# Reshaping a Nanobody Interface

The target is a plasmid stabilization system protein from Methylocystis.

Target sequence: MNAFIQRSARDDIIQHYLYFLEVESPDLADRFLVAMNQAVDKIAGAPLAGSPRHFANPALAGLRMWRIEGFDQIRVYYVVRNDVFTIVRILHNRRDLGAIFEDQDLDEPEME

Starting nanobody, numbered sequentially rather than by an antibody scheme: EVQLVESGGGLVQAGGSLRLSCVASGITSSNNVMAWYRQPPGNERDWVATIYKDLLLYADSVKGRFTVSRDNAKNTLYLQMNSLEPEDTATYYCWDAENKIWGQGTLVTVSS

Modelled complex:
């Protein structure tokens, strides 16, 4: 199944990457991206195997969570629509998810 | 076994442009996390740019002047360098974070 990384998730990836780069090293920052890419590949192979998450926001119906191996404090949040899964956010597990997802939008996957 | 070979380095006047290439031998995924680093003479290796899918990250010192791109059909990573400054003088290295492999480097010298 094809992955679509929406804008808010891209911003999350950039923030995590720059954080690891700043506080540790380019090696750790690159390892985070590799681990995240491996999680994305696993989701692509079994999109419905992720853990369901339920929020009041109806745009997020069917939201699922996937853990990033080696970076267990960071979670991938995604939805499956048709033949694409949209990565909605990539968030630290200590974040207030209710507040974040209250107004979370989904982008359209049609991008060049 | 994956190997990386950089090319396109040389001597250029300040304000000029160069395009570096990094050709990967062997098959790599178009989803591999790839990066450019540089080592100025007498200094440590510094991060320049990272590409993951269509996500592009740049060091502040090169943002707006350098563009990283990838041609998956040719297994080639590019670094387009514009508005070159003497401070950009360095050996430029390609990095495959998935396979943990460095290229041999290509020297860029920017003269006043």

Every structure and outcome described here is a model prediction, and none has been measured.

## The CDR loops and the target helices

Round 1 tests L55V + K100R against the starting design, the first reference. The binder's Leu55, in CDR2, rests on target Arg10, Ile13 and Ile14, while Lys100, in CDR3, has no steady partner. The variant is predicted to bind more tightly and becomes the reference. Val55 keeps the same neighbours, Arg100 forms a salt bridge with target Asp27, and binder Leu57 now reaches target Leu18. Arginine's long reach and broad charged tip may explain the gain, although the valine could also contribute.

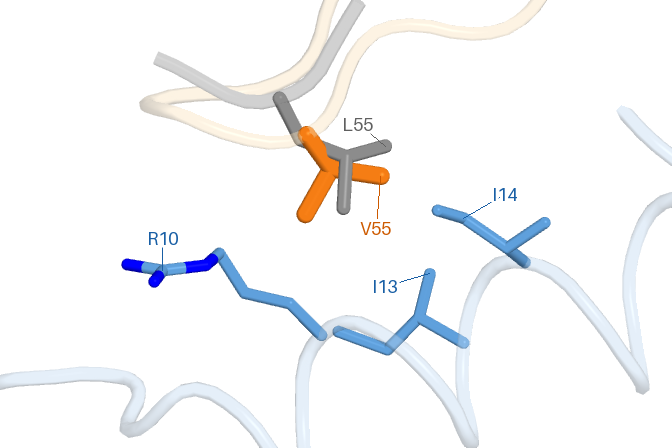
L55V beside target Arg10, Ile13 and Ile14, with the old side chain gray, the new one orange and target residues blue. Only one of the repeated predictions is pictured each time, with dashes for its possible hydrogen bonds; a bond that most other predictions lack is treated as absent in the text.

Round 2 makes N31K + V33P in CDR1. The backbone of Asn31 hydrogen-bonds to target Asn37, and Val33 lies against target Leu33 and Val34. Once the pair is introduced, the predicted interaction stays about the same, so the reference stands. Both sets of contacts survive, and Lys31 adds a salt bridge to target Asp41. Small losses elsewhere may offset it, or the bridge may be worth little, as exposed charge pairs often are.

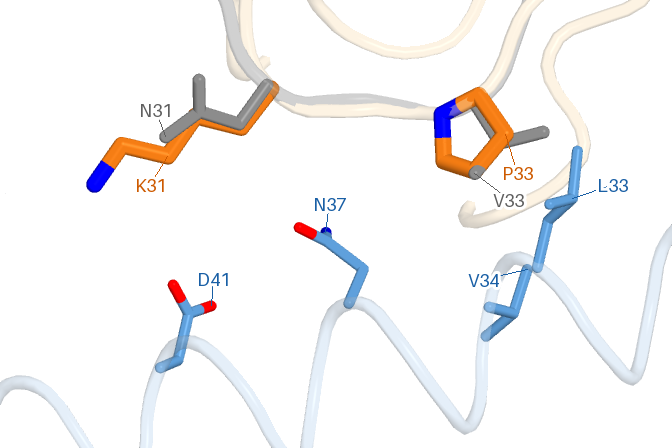
N31K and V33P with target Leu33, Val34, Asn37 and Asp41.

Round 3 tries V33P + L57I. Val33 again starts on target Leu33 and Val34, and Leu57, in CDR2, covers target Ile14, Tyr17 and Leu18. With these changes, the predicted affinity rises, and both are carried forward. Each new residue keeps its predecessor's partners, while binder Trp47 gains target Leu18 and binder Tyr52 gains target Leu33, at the cost of a few other contacts. Since proline brought no net gain in round 2, a better fit of isoleucine on this hydrophobic patch is plausible, though unproven.

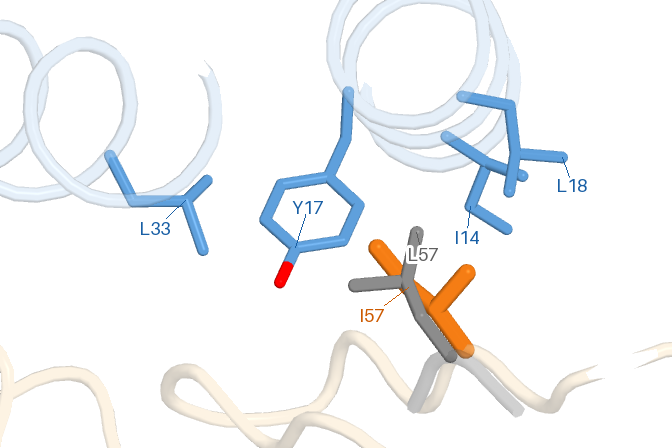
L57I among target Ile14, Tyr17, Leu18 and Leu33.

Round 4 makes T50I + D54N in CDR2. Thr50 both touches and hydrogen-bonds to target Tyr17, and Asp54 sits near the like charge of target Glu110. Following these changes, predicted binding is reduced, and they are discarded. Ile50 still touches Tyr17 but has no hydroxyl to bond with it. Asn54 bonds to the backbone of target Ile5 and contacts Arg10. Losing the Thr50 hydrogen bond may outweigh those additions, or the aspartate may be more useful than its surroundings suggest.

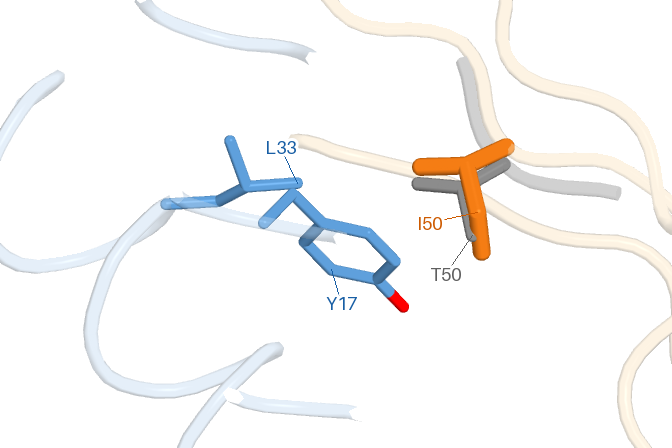
T50I with target Tyr17 and Leu33.

Round 5 tests K53R + E98D. Lys53, in CDR2, only grazes target Ile5, Asn37 and Val40, and Glu98, in CDR3, brushes target Val34 and Gln38. In this variant the modelled interaction is essentially preserved, and the reference is kept. Arg53 hydrogen-bonds to target Asn37 and pairs with Asp41, while Asp98 remains marginal. As in round 2, a bridge to Asp41 brings no net benefit, perhaps because water solvates these charges equally well.

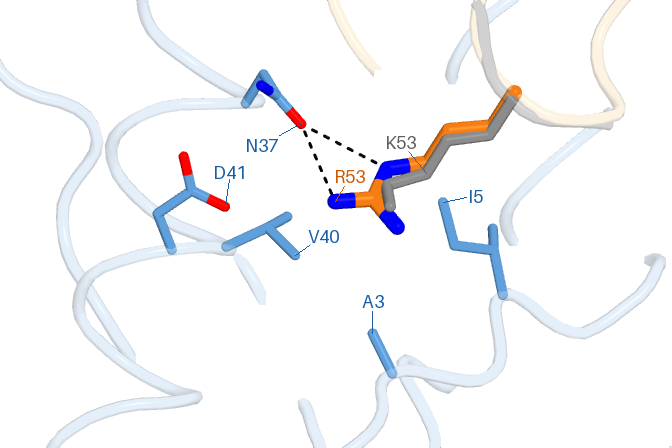
K53R near target Ala3, Ile5, Asn37, Val40 and Asp41.

## Position 57 and the neighbouring CDR2 residues

Round 6 introduces D54V + I57W. Asp54 lies near target Glu110, and Ile57 sits on target Ile14, Tyr17 and Leu18. The variant is predicted to bind far more loosely and is dropped. Val54 meets target Arg10, and Trp57 spreads onto target Ile13 and Leu33 and bonds to the backbone of Ile14. However, binder Trp47 loses target Leu18, and binder Val55 loses target Ile13. The large ring may crowd its neighbours, though the loss of Asp54 could also be responsible.

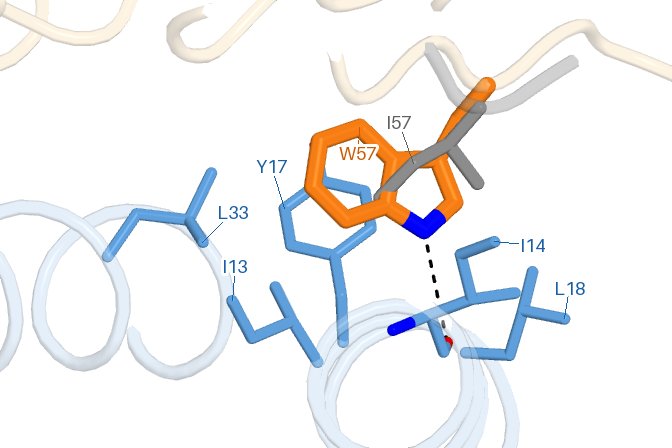
I57W among target Ile13, Ile14, Tyr17, Leu18 and Leu33.

Round 7 makes I57Y + R100K. Ile57 occupies the same hydrophobic patch, and Arg100 pairs with target Asp27 while lying close to the positive target Arg31. Once these changes are introduced, the predicted interaction weakens sharply, and the reference remains. The variant has no reliably modelled binding position, so its contacts cannot be read. Because the starting design docked with Lys100, suspicion falls mainly on the aromatic ring at 57.

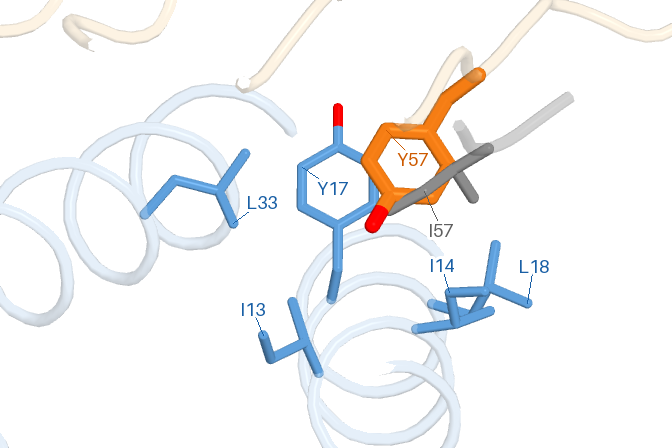
I57Y with target Ile13, Ile14, Tyr17, Leu18 and Leu33.

Round 8 tests K53F + V55L. Lys53 makes glancing contact with target Ile5, Asn37 and Val40, and Val55 rests on target Arg10, Ile13 and Ile14. With this pair, the computed affinity falls, and neither change is kept. Phe53 settles against Ile5, Leu55 keeps valine's partners, and binder Ala97 loses target Asp30. These contacts do not clearly explain the decline, although it agrees with round 1 in favoring the design with valine.

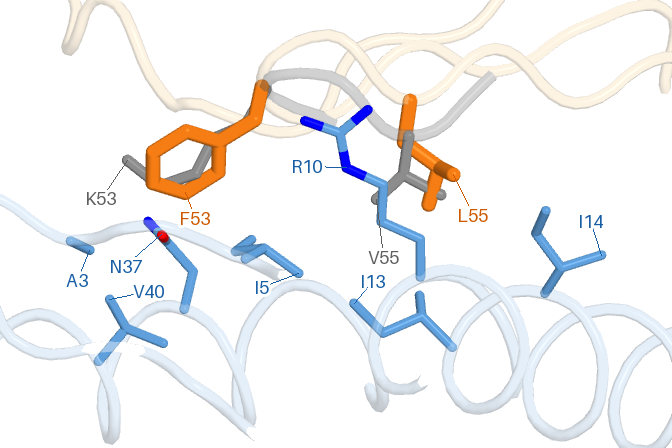
K53F and V55L with target Ile5, Arg10, Ile13, Ile14, Asn37 and Val40.

## CDR1 and CDR3 near target Asp30 and Val34

Round 9 makes P33M + D54T. Pro33 lies on target Leu33 and Val34, and Asp54 is close to target Glu110. Following the changes, predicted binding is greatly reduced, and they are set aside. Met33 extends to target Asp30, while the binder's framework Tyr37 loses its contacts with target Pro26 and Asp30. Thr54 finds no lasting partner. Methionine may be too long for this spot, but this is also another loss in which Asp54 is replaced.

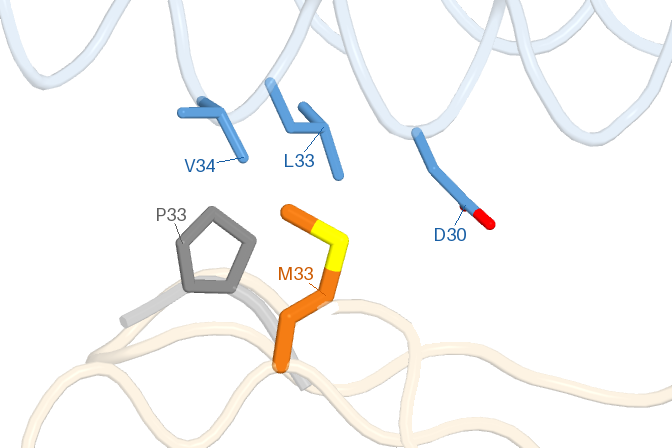
P33M beside target Asp30, Leu33 and Val34.

Round 10 tries A97M + E98N in CDR3. Ala97 touches target Asp30, and Glu98 skims target Val34 and Gln38. In this variant the predicted interaction is much weaker, so the reference holds. The nanobody docks differently, with Met97 on target Ile14, Tyr17 and Leu33 and Asn98 just reaching target Arg10. The new arrangement presumably fits less well, but either change could have caused the move.

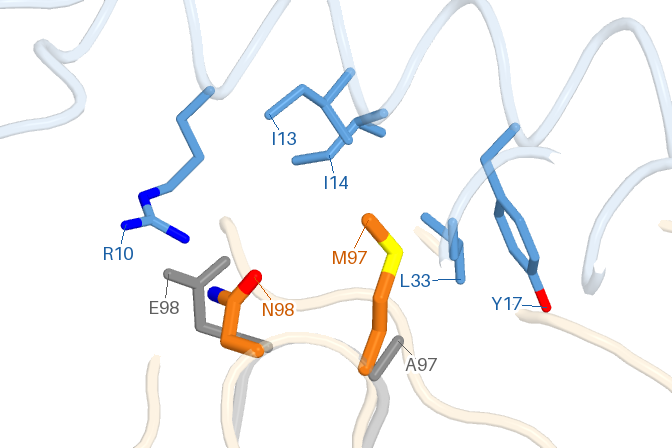
A97M and E98N near target Arg10, Ile13, Ile14, Tyr17 and Leu33, with the reference binder superimposed on the variant.

Round 11 combines I57G + E98Y. Ile57 covers target Ile14, Tyr17 and Leu18, whereas Glu98 has only slight contact with target Val34 and Gln38. The variant is expected to bind more loosely and is not retained. Tyr98 leans on Val34, but Gly57 has no steady contact, and binder Tyr37 again loses its partners. Removing the side chain at 57 probably leaves the patch uncovered. Together with rounds 6 and 7, this suggests that the position needs a medium-sized aliphatic residue.

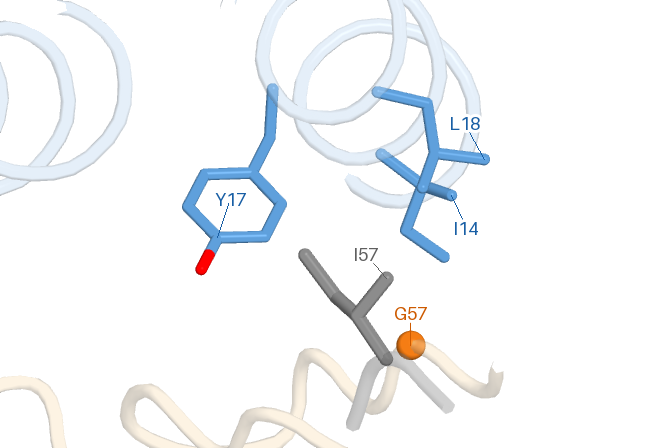
I57G with target Ile14, Tyr17 and Leu18.

## Position 52 and the surrounding loops

Round 12 tests Y52F + V55A in CDR2. Tyr52 lies against target Leu33, Met36 and Asn37 and hydrogen-bonds to the last, while Val55 contacts target Arg10, Ile13 and Ile14. Once both changes are introduced, the predicted interaction is about unaltered, and the reference stays. Phe52 gives up the hydrogen bond but adds target Ile13, and Ala55 hardly reaches its neighbours. Binder Asn31 and Lys53 now bond to target Asn37, which may compensate. The ring at 52 appears to matter more than its hydroxyl.

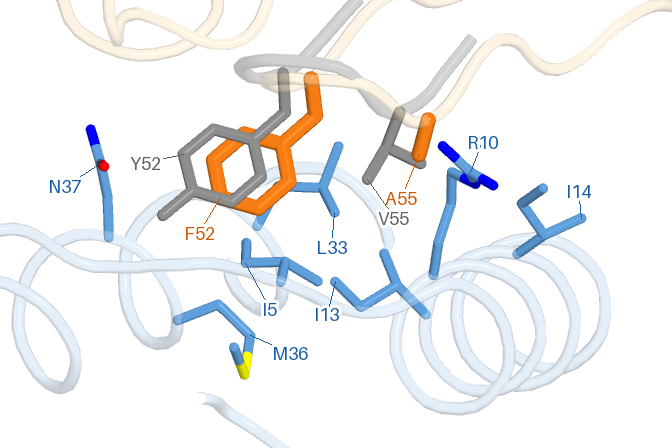
Y52F and V55A with target Arg10, Ile13, Ile14, Leu33, Met36 and Asn37.

Round 13 makes N31I + Y52H. Asn31 lightly touches target Asn37, and Tyr52 spans target Leu33, Met36 and Asn37. With these changes, the modelled affinity falls steeply, and the variant is dropped. Ile31 remains peripheral, while His52 loses both Met36 and the hydrogen bond. Since phenylalanine managed without that bond, the likelier problem is that a smaller, more polar ring covers this surface poorly, though Ile31 may share the blame.

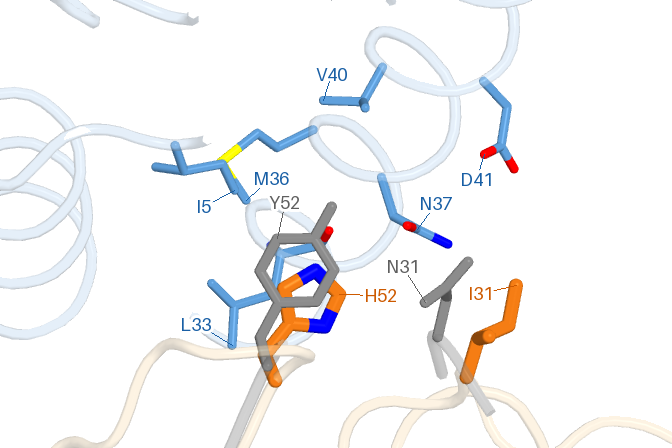
N31I and Y52H near target Leu33, Met36, Asn37, Val40 and Asp41.

Round 14 introduces D54E + R100F. Asp54 neighbours target Glu110, and Arg100 holds its salt bridge to target Asp27. Following this pair, computed binding is sharply reduced, and the reference is unchanged. Glu54 lies against target Arg10, and Phe100 makes no steady contact. The lost salt bridge is a likely cause, consistent with round 1, but the longer acid at 54 may also fit badly.

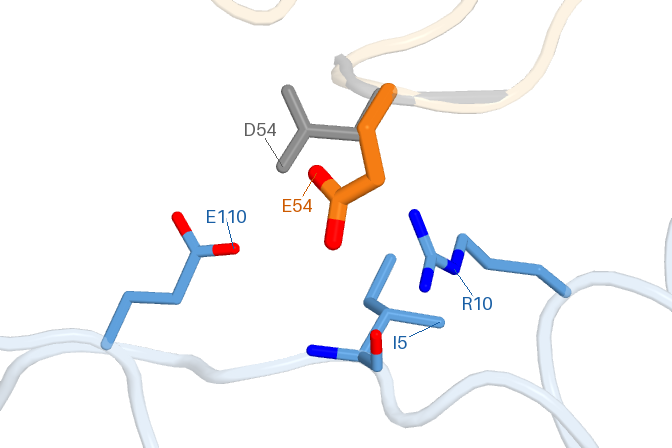
D54E with target Ile5, Arg10 and Glu110.

Round 15 tests Y52T + V55E. Tyr52 covers target Leu33, Met36 and Asn37, and Val55 sits on target Arg10, Ile13 and Ile14. In this variant the predicted interaction is severely weakened, and both changes are discarded. No dependable docking arrangement emerges. Threonine removes the aromatic surface, and glutamate puts a charge where two target isoleucines lie, so either could undermine the hydrophobic centre of the interface.

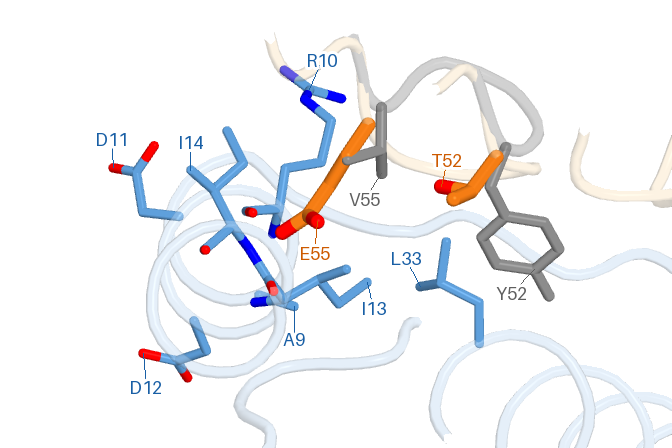
Y52T and V55E near target Arg10, Ile13, Ile14 and Leu33, with the variant superimposed on the reference.

Round 16 combines Y52W + A97M. Tyr52 again starts on target Leu33, Met36 and Asn37, and Ala97 touches target Asp30. The variant is predicted to bind more tightly and becomes the reference. Trp52 keeps tyrosine's partners, including a hydrogen bond to Asn37, and adds target Ile5, Ile13 and Val40. Met97 reaches target Tyr17 and Leu33 as well as Asp30. Broader hydrophobic coverage probably outweighs the contacts that binder Tyr37 and Val55 give up. Methionine also featured in the loss in round 10, so its value may depend on the accompanying change.

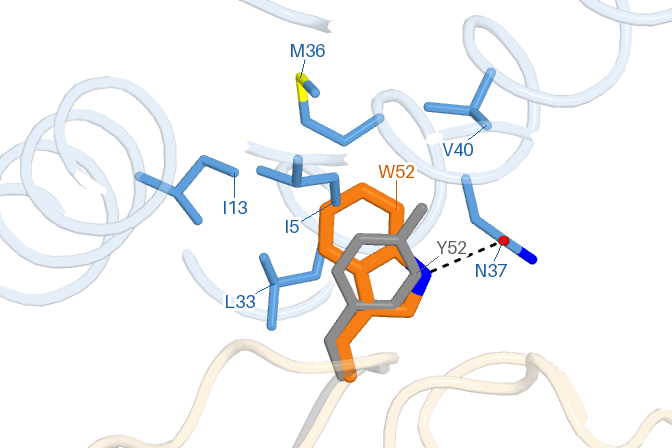
Y52W among target Ile5, Ile13, Leu33, Met36, Asn37 and Val40.

Round 17 makes T50D + L56F in CDR2. Thr50 touches and hydrogen-bonds to target Tyr17, and Leu56 only brushes target Ile14. Once these changes are introduced, the predicted interaction weakens greatly, and they are not kept. Asp50 leaves Tyr17 and pairs with target Arg10, which suggests that the binder has shifted, while Phe56 finds no partner. As in round 4, the decline accompanies the loss of threonine's hydrogen bond, and a charge may be costly beside the aromatic ring.

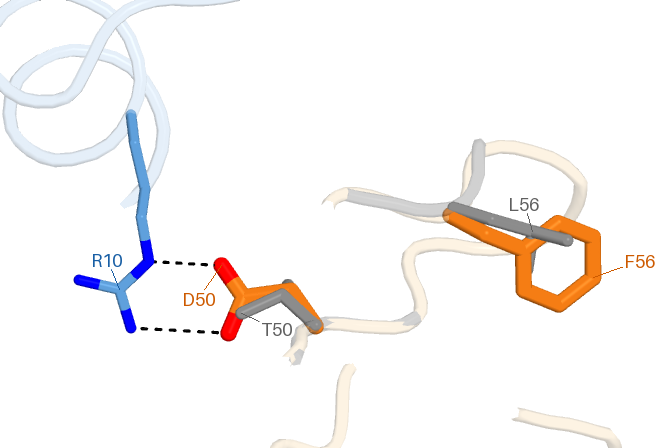
T50D and L56F with target Arg10, the reference binder superimposed on the variant.

Round 18 tries P33F + L56W. Pro33 rests on target Leu33 and Val34, and Leu56 grazes target Ile14. With this pair, the expected affinity drops steeply, and the reference stands. Phe33 contacts target Asn37 instead, and Trp56 remains marginal. Binder Asn31 and Trp52 lose their hydrogen bonds to Asn37, and Trp52 also loses target Val40, although other contacts form. As with methionine in round 9, extra bulk at 33 may disturb its neighbours, but Trp56 cannot be excluded as a cause.

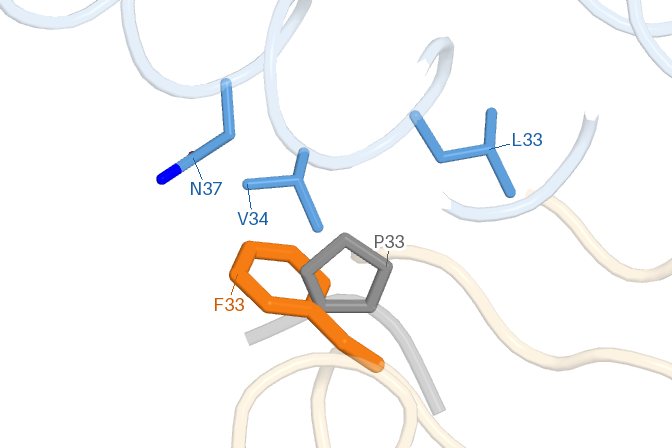
P33F with target Leu33, Val34 and Asn37.

## The whole interface

The best design is that of round 16, carrying V33P + Y52W + L55V + L57I + A97M + K100R. It is predicted to bind far more tightly than the start, and its interface is modelled with confidence.

Final sequence: EVQLVESGGGLVQAGGSLRLSCVASGITSSNNPMAWYRQPPGNERDWVATIWKDVLIYADSVKGRFTVSRDNAKNTLYLQMNSLEPEDTATYYCWDMENRIWGQGTLVTVSS

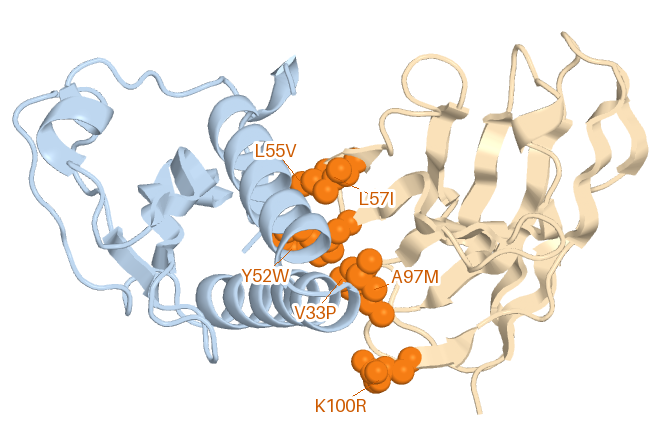
The final complex, with the target pale blue, the binder pale orange and side chains that differ from the start as orange spheres.

Because every round pairs two changes, preferences at single positions are inferences. The predictions favor close hydrophobic coverage of the target's helices, led by CDR2. Binder position 52 suits a large aromatic residue, with tryptophan reaching from target Ile5 and Ile13 to Leu33, Met36 and Val40. Position 57 suits isoleucine on target Ile14, Tyr17 and Leu18, beside the binder's framework Trp47. Compact side chains fit at 33 and 55, and Met97 can extend the coverage when paired with Trp52.

The favored polar contacts link binder Thr50 to target Tyr17 and binder Arg100 to target Asp27, with binder Trp95 also bonding to target Asp30 in the final model. Asp54 is worth keeping, since every variant that replaces it fares worse, although its contacts do not show why. Salt bridges to target Asp41 offer no evident gain. The predictions argue against aromatic residues or glycine at 57, small or polar residues at 52, bulk at 33 or 56, and negative charge at 50 or 55.